An exposed strand edge beside a cluster of acidic side chains poses an awkward chemical problem. A binder must replace the water around backbone groups and carboxylates with suitable partners, while also fitting the nonpolar surface between them. The target here is TsaE, a tRNA threonylcarbamoyladenosine biosynthesis protein from Flavobacteriaceae.

Target sequence: MTLVYTLEDLPDVAKKLISNIKHKIILFDASMGTGKTTLIKEICKQLGVQDVISSPTYSLVNEYKSNNGLIYHFDFYRIENEEEAYHIGFEEYLDSDAWVFIEWPDKIANLLPENVSKVKIDLLENQKRSLSYN

Starting minibinder: QYYYLDLNYSRFDDVEPLLERIVDAFRRRAPRAKSAEFNLRVGDRRYRATVRRSPVRPNAYYIRFENLELGTAQRFLYRYRPR

Folding the sequences together gives this model.
């Protein structure tokens, strides 16, 4: 399914994604500057994360408390090998029935399960974006 | 087992200076331990940091930084550079 949007449409895009996505483990396939982190922050907000969604500049995973349980947001940009993700206990996060959002999933391709959803974001003209998901 | 790190309240522009101080304290106070837990106070907020050594990279540390007021946490992989 494919959506075309601008950043002002983010709340509606996030709502549609939450309602229609097949799996709660979601891989974000997007280049730098596409707004993938901004979309993830909006998704977290709609899932009931109230206060601070801090920058992941140095973090490997952020754990958020919501009304319906925990939410895990991984950013693997800064890891240098898959063993670093393995040793943080990545596989245990996948077994939790939580929402799991993964930025830079190619960094840990060999650790990914089969039952995941994928979101692809591309920049278009005039500050529009295309979001594809399965 | 449990350590206390009394951080003088100061302005932190980002998290890296805080992580550096936590790792410095871990290296000084528990140089042979695999992990330690620190109870921190920064201003009126309380944090808990669990620090452990990376098993695969020298001078790297996994830090779970928990905000006790909000019940949220972040986990960092911090690569320490001694001076």
């Amino acid at each position: 399914m494919t959506l075309v949007y601008t950043l002002e449409d983010l709340p509606d895009v996030a709502k549609k994604l939450i309602s229609n996505i097949k799996h709660k483990i979601i891989l974000f396939d997007a280049s730098m500057g596409t707004g993938k982190t901004t979309l993830i922050k909006e998704i977290c907000k709609q899932l009931g994360v109230q206060d601070v969604i801090s920058s992941p500049t140095y973090s490997l995973v952020n754990e958020y408390k919501s009304n319906n349980g925990l939410i895990y947001h991984f950013d693997f940009y800064r890891i240098e090998n898959e063993e670093e993700a393995y040793h943080i206990g990545f596989e245990e996060y996948l077994d939790s029935d939580a929402w799991v959002f993964i930025e830079w999933p190619d960094k840990i391709a060999n650790l990914l399960p089969e039952n995941v959803s994928k979101v692809k974001i591309d920049l278009l003209e005039n500050q529009k974006r295309s979001l594809s998901y399965n | 087992q449990y350590y206390y790190l009394d951080l003088n309240y100061s302005r932190f522009d980002d998290v890296e200076p805080l992580l550096e101080r936590i790792v410095d304290a871990f290296r000084r106070r528990a140089p042979r331990a695999k992990s330690a837990e620190f109870n921190l106070r920064v201003g009126d907020r309380r944090y808990r940091a669990t620090v452990r050594r990376s098993p695969v990279r020298p001078n790297a540390y996994y830090i779970r930084f928990e905000n006790l007021e909000l019940g949220t946490a972040q986990r960092f992989l911090y690569r320490y550079r001694p001076r």

In the starting design, the binder's fifth strand pairs with the target's backbone at Leu60, Val61 and Glu63. Binder arginines form salt bridges with target Glu63, Glu80 and Glu84, and binder Tyr62 lies against a target helix at His87 and Ile88.

All structures and binding changes here are computed rather than measured, reflecting how a structure prediction model rates each variant's interface. Every mutant is made from the working design, the best binder so far, and compared with it.

## Mutant 1: T72N

With T72N, predicted affinity rises. Binder Thr72, on the fifth strand, rested against target Tyr64, whereas the more polar asparagine finds no lasting partner in this model. Binder Arg75 also loses touch with target Ile88. These losses do not explain the gain, but T72N enters the working design.

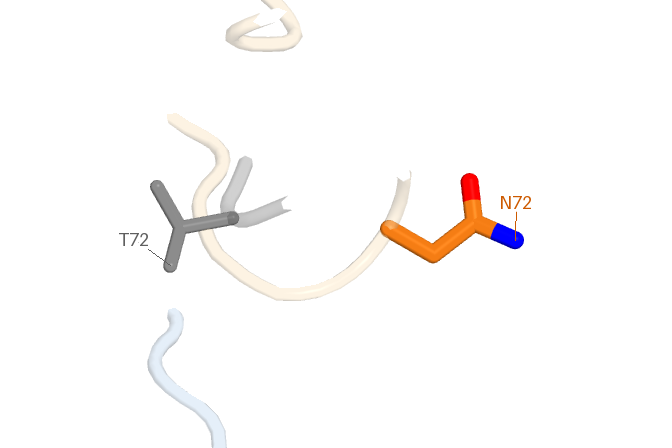
T72N, with the old binder laid onto the new pose and the old side chain gray, the new one orange; target residues, blue in these close-ups, are too distant to appear here. The close-ups each come from a single predicted structure, whose polar contacts are dashed; the description keeps to bonds found in a majority of the models.

## Mutant 2: Y62R and R79G

Predicted affinity falls sharply with Y62R and R79G. On the binder's fourth strand, Tyr62 lay against target Ile88. On the fifth, Arg79 formed salt bridges with target Glu80 and Glu84 and hydrogen-bonded to the backbone of target Arg78.

The mutant cannot be placed reliably, so its contacts are unknown. Putting a charge beside a nonpolar residue could be costly, as could removing the glutamates' partner. Both mutations are dropped.

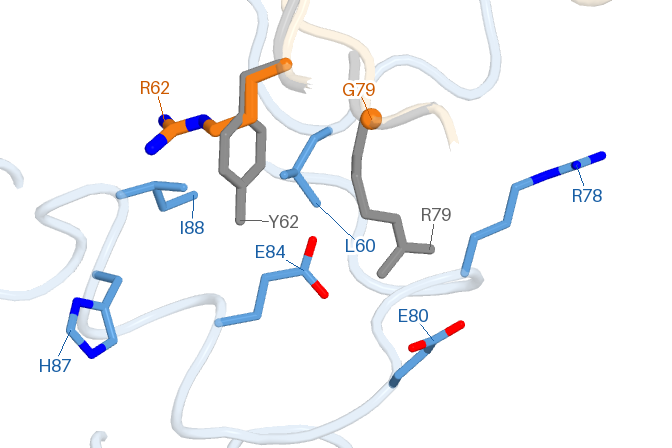
Y62R and R79G laid onto the earlier design's pose, with target Arg78, Glu80, Glu84, His87 and Ile88.

## Mutant 3: R45K and R64V

Combining R45K and R64V lowers predicted affinity. Binder Arg45, on the third strand, formed a salt bridge with target Asp51, which lysine only grazes. Binder Arg64, on the fourth, paired with target Glu63, which the short valine does not engage.

New contacts from binder Tyr47 to target Ile53 and binder Gln74 to target Ser54 apparently fail to compensate. Either mutation could be responsible, and neither is kept.

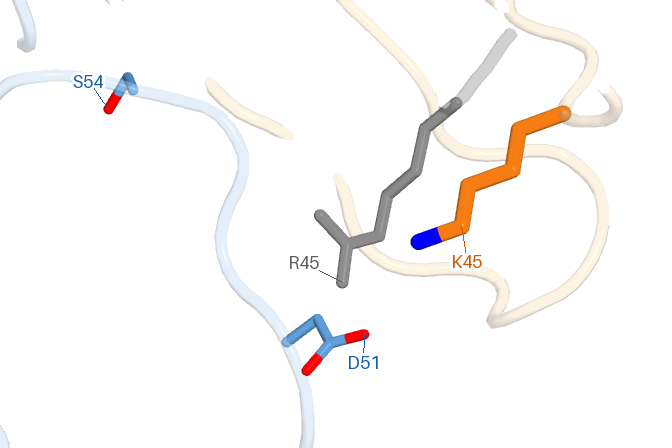
R45K, with target Asp51 and Ser54.

## Mutant 4: R64F

R64F leaves predicted affinity about the same. The binder gives up its salt bridge to target Glu63, but the phenylalanine ring lies against that same residue. The charge therefore seems dispensable if a large side chain maintains contact, something valine did not do. The working design retains Arg64.

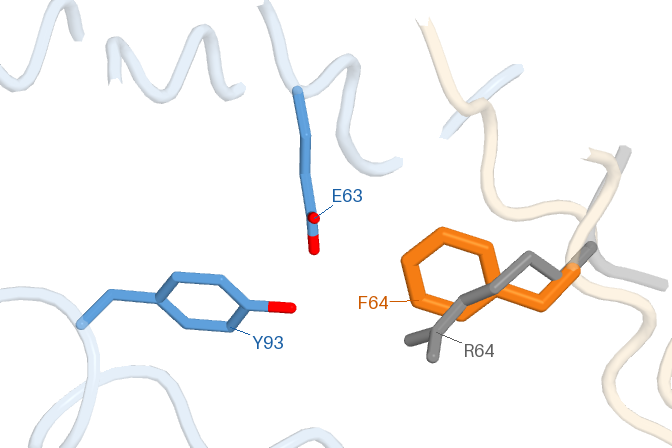
R64F, with target Glu63 and Tyr93.

## Mutant 5: Q74F and Y78F

Q74F with Y78F raises predicted affinity. Both sit on the binder's fifth strand. Gln74 was touching target Tyr64, while Phe74 settles against target Ser55, Pro56 and Asn62. Aromatic rings often fit well against proline, which may help here.

Binder Tyr78 contacted target Pro56, Tyr58 and Ser59 and hydrogen-bonded to the Thr57 backbone; Phe78 holds none of these. Binder Arg75 regains target Ile88. The contacts point toward Phe74, though this pair alone cannot assign credit. Both mutations are carried forward.

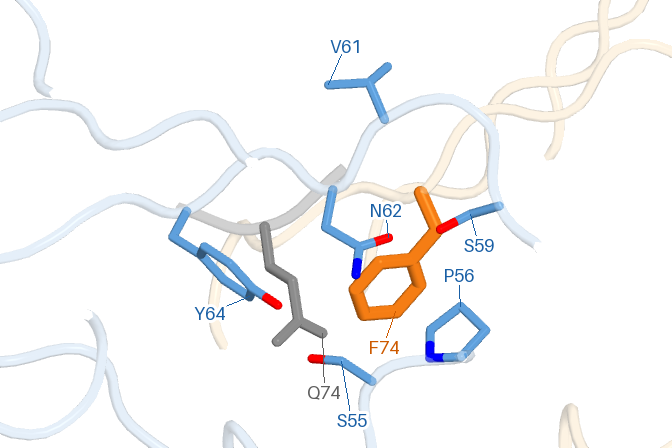
Q74F, with the old binder laid onto the new pose, near target Ser55, Pro56, Asn62 and Tyr64.

## Mutant 6: A73L and F76L

A73L and F76L together bring a large fall in predicted affinity. On the binder's fifth strand, Leu73 preserves alanine's backbone pairing and contact with target Glu63. Phe76, however, covered target Pro56, Tyr58 and Ser59, and leucine merely brushes Tyr58, Ser59 and Leu60.

Binder Arg64 also loses its salt bridge to target Glu63, and binder Arg75 its hydrogen bond to the target's Ile88 backbone. The missing ring is a plausible cause, but added bulk at position 73 may contribute. The pair is discarded.

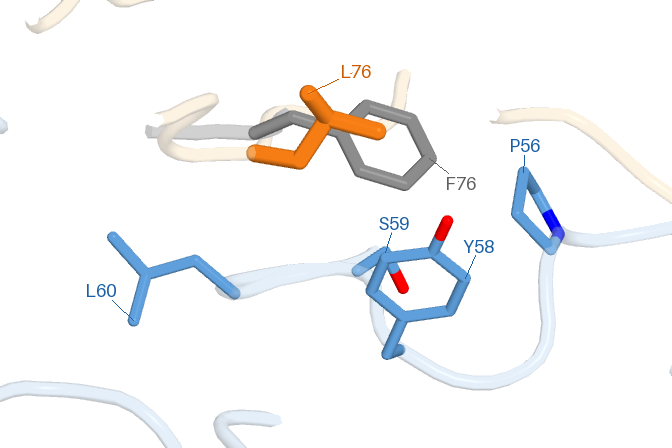
F76L, with target Pro56, Tyr58, Ser59 and Leu60.

## Mutant 7: R52K and F74M

For R52K with F74M, predicted affinity falls. Binder Arg52, on the third strand, hydrogen-bonded to the backbone of target His87, a link lysine does not sustain. Flexible Met74 leaves the ring's site for target Asp51 and Tyr64.

The whole pose shifts. Binder Ala73 gains backbone pairing with target Lys65, and binder Arg75 with target Glu63, while binder Arg57 loses its salt bridge to target Glu84. The replaced side chains may have helped hold the strands in register, so neither mutation is adopted on this less favorable showing.

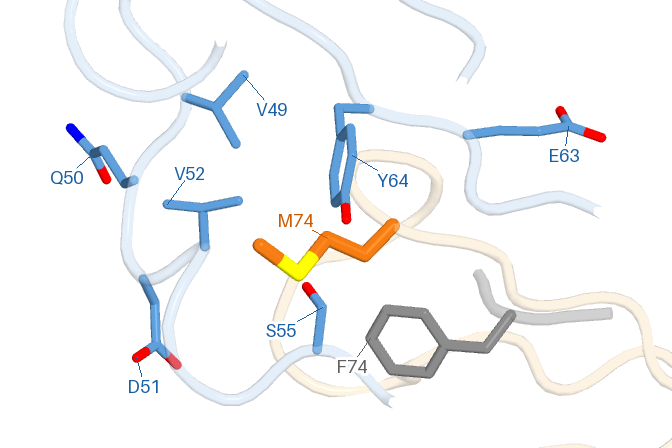
F74M, with the old binder laid onto the new pose, near target Asp51, Ser55, Glu63 and Tyr64.

## Mutant 8: V56L and R75T

Predicted affinity rises with V56L and R75T. In a binder loop, Val56 touched target His87, and the longer leucine extends along the helix to Glu83 and Glu84 as well.

On the binder's fifth strand, Thr75 gives up arginine's contacts with target Ile88 and Tyr93 but keeps the backbone bonds to Leu60 and Val61 and still rests against Val61. Binder Leu70 loses its contact with target Asp51. Broader helix coverage or threonine's preference for strands could explain the gain. Both mutations join the working design.

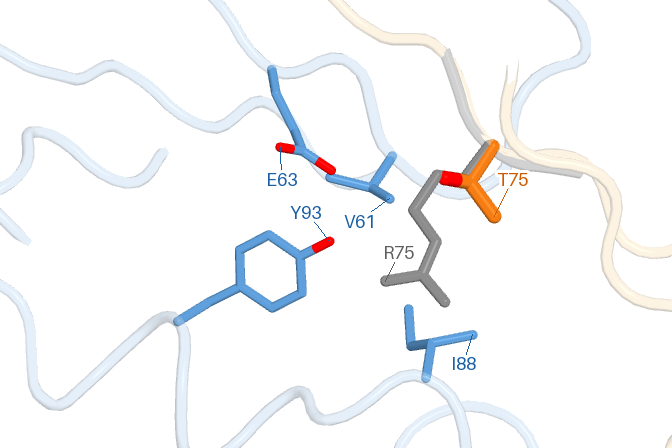
R75T, with target Val61, Glu63, Ile88 and Tyr93.

## Mutant 9: F74Q

On its own, F74Q lowers predicted affinity. The restored glutamine hydrogen-bonds to target Asn62 and touches Ile53, but no longer covers Ser55 and Pro56. Binder Phe76 loses target Pro56 too, and new contacts elsewhere, such as binder Val15 with target Thr57, do not make up the difference.

This isolates position 74, suggesting that a ring against the target's proline is worth more than the hydrogen bond. Phe74 stays.

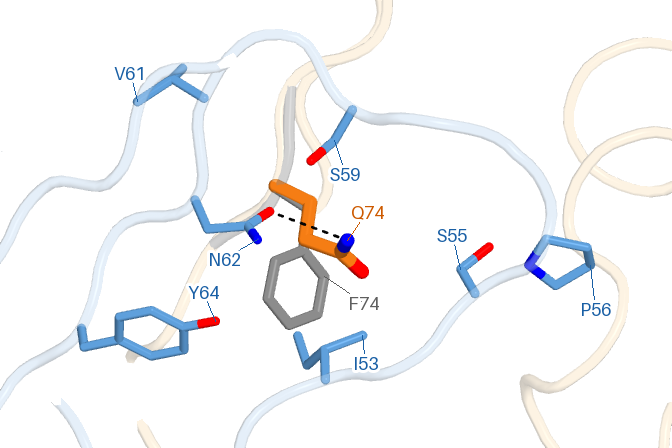
F74Q, with target Ile53, Ser55, Pro56 and Asn62.

## Mutant 10: D44G and F74Q

When D44G accompanies F74Q, predicted affinity falls. Binder loop position 44 makes no persistent target contact as aspartate or glycine. Gln74 trades the ring's contacts for a hydrogen bond to target Asn62, and binder Phe76 again loses target Pro56. F74Q could account for the decline, and neither mutation is retained.

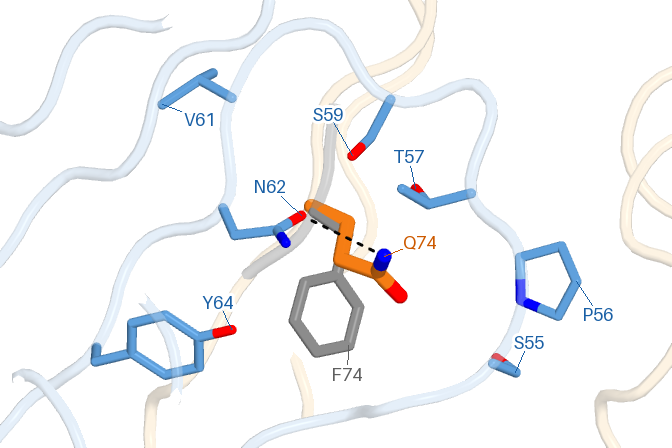
F74Q, with target Ser55, Pro56, Thr57 and Asn62.

## Mutant 11: R48H and F74Q

R48H plus F74Q reduces predicted affinity. Neither arginine nor histidine at position 48, on the binder's third strand, engages the target. Gln74 meets target Ile53 and Asn62, and both it and binder Phe76 lack contact with target Pro56. Binder Asp14 and Val15 now reach target Thr57, evidently without offsetting the loss. The working design stands.

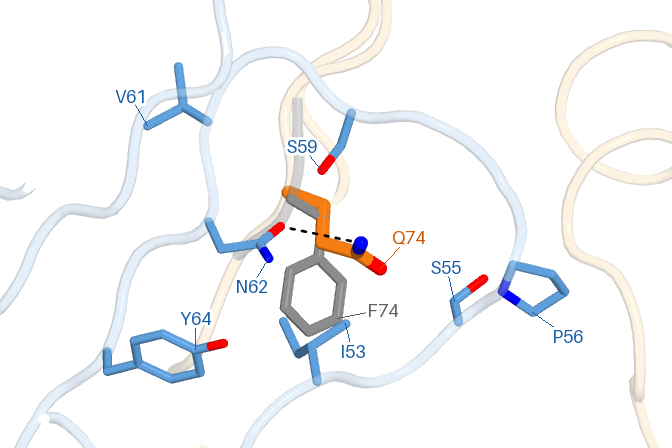
F74Q, with target Ile53, Ser55, Pro56 and Asn62.

## Mutant 12: R53P

Predicted affinity is essentially unchanged by R53P. This position on the binder's third strand has no stable target contact before or after. Proline removes a backbone hydrogen-bond donor and often disrupts strands, so a neutral interface prediction is no assurance about folding. Arg53 remains.

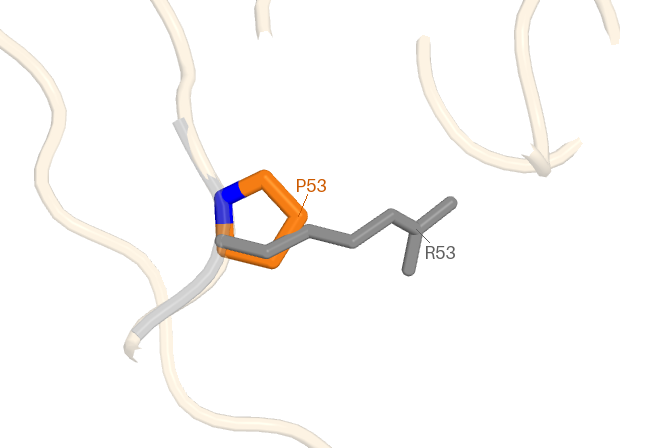
R53P, with no target residue near enough to draw.

## Mutant 13: F38V and F74Q

The F38V and F74Q mutant shows a fall in predicted affinity. Position 38, on the binder's second strand, does not engage the target with either side chain. Gln74 again contacts target Ile53 and Asn62, and binder Phe76 parts from target Pro56. Binder Tyr62 gains target Leu60 and binder Leu70 regains target Asp51, yet the result resembles F74Q alone. Both mutations are set aside.

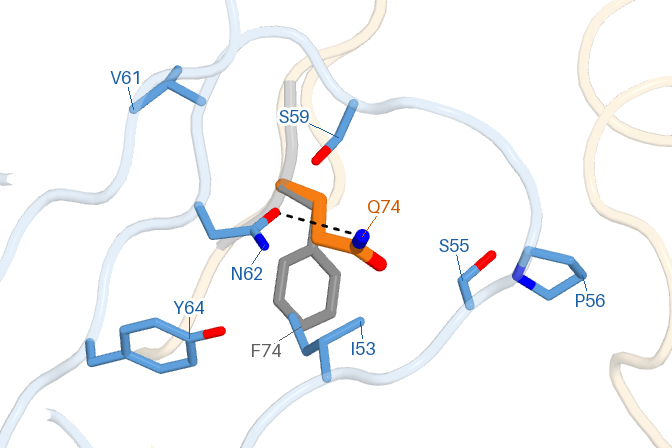
F74Q, with target Ile53, Ser55, Pro56 and Asn62.

## Mutant 14: R57Q

With R57Q, predicted affinity holds roughly steady. This binder loop residue exchanges a salt bridge with target Glu80 for a hydrogen bond to target Glu84. A neutral donor seems adequate here, perhaps because binder Arg79 already supplies positive charge nearby. The working design keeps Arg57.

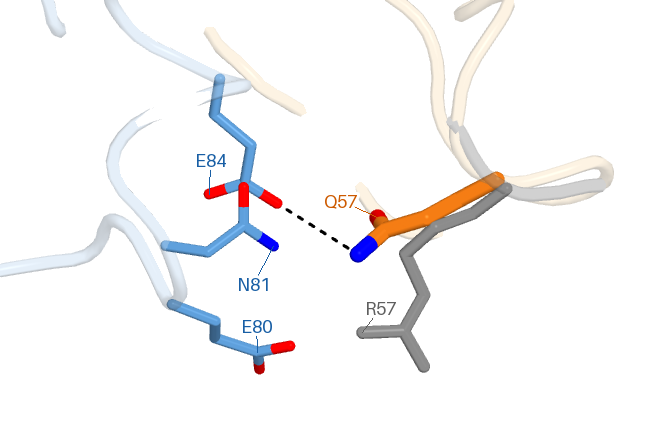
R57Q, with target Glu80, Asn81 and Glu84.

## Mutant 15: R53P and L70T

Pairing R53P with L70T makes little difference to predicted affinity. Binder Pro53 again has no target partner. In a binder loop, Leu70 only skimmed target Gln50, Asp51 and Lys65, and the smaller threonine skims just Lys65, so there was probably little to lose. Binder Arg45 gains a hydrogen bond to target Ser54 and binder Thr75 touches target Ile88, without evident benefit. Neither mutation is taken up.

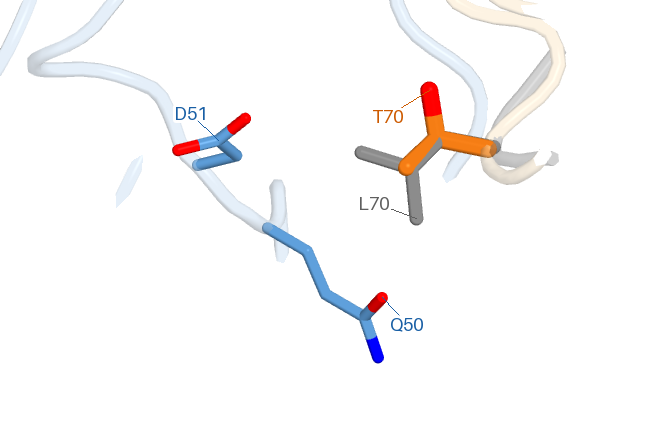
L70T, with target Gln50 and Asp51.

## Mutant 16: V15I and F74Q

Predicted affinity falls with V15I and F74Q. On the binder's first helix, the longer Ile15 reaches target Thr57, where valine had no consistent contact. Gln74 touches target Ile53 and hydrogen-bonds to Asn62, but leaves Ser55 and Pro56. The added contact apparently cannot replace the ring, and the pair is dropped.

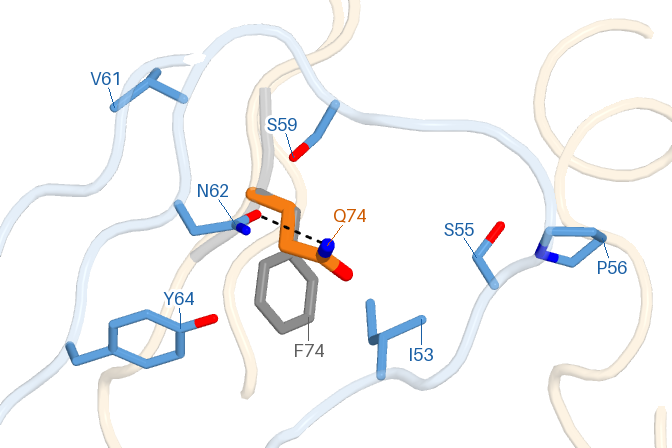
F74Q, with target Ile53, Ser55, Pro56 and Asn62.

## What this target asks of a binder

The best design overall is mutant 8, carrying V56L, T72N, Q74F, R75T and Y78F. Its predicted affinity is far above the starting design's, and its interface is modelled with confidence.

Final sequence: QYYYLDLNYSRFDDVEPLLERIVDAFRRRAPRAKSAEFNLRVGDRRYRATVRRSPLRPNAYYIRFENLELGNAFTFLFRYRPR

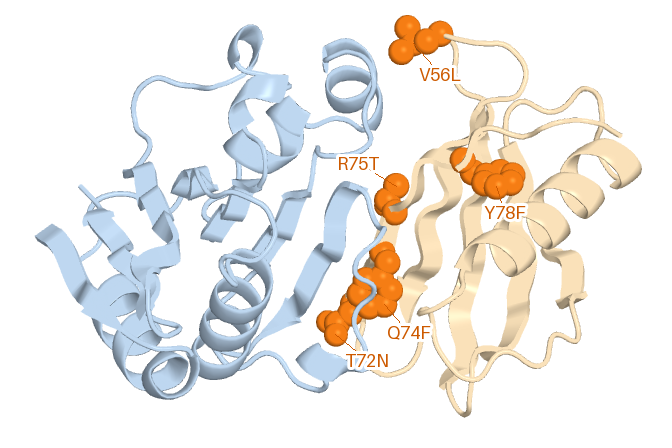
The final complex, with the target pale blue, the binder pale orange and side chains that differ from the start as orange spheres.

The predictions favor a binder strand that pairs through Ala73 and Thr75 with the target's backbone at Leu60, Val61 and Glu63. Beside it, binder Asn72 now touches target Tyr64 and hydrogen-bonds to the Lys65 backbone. Aromatic rings suit the area around target Pro56. Binder Phe74 has the clearest support, while Phe76 was tested only alongside another mutation.

Along the target's helix, the favored design offers nonpolar Leu56, aromatic Tyr62 and Arg52 for the backbone of target His87. Binder Arg79 meets target Glu80 and Glu84, and binder Arg45 meets target Asp51. Evidence for these comes from paired mutations. Charge appears optional at binder positions 57 and 64, where glutamine and phenylalanine, respectively, maintain contact.

The predictions argue against glutamine at binder position 74, and against the pairs R45K with R64V and R52K with F74M. Most strongly, they disfavor Y62R with R79G and A73L with F76L, each of which removes an aromatic ring from the interface.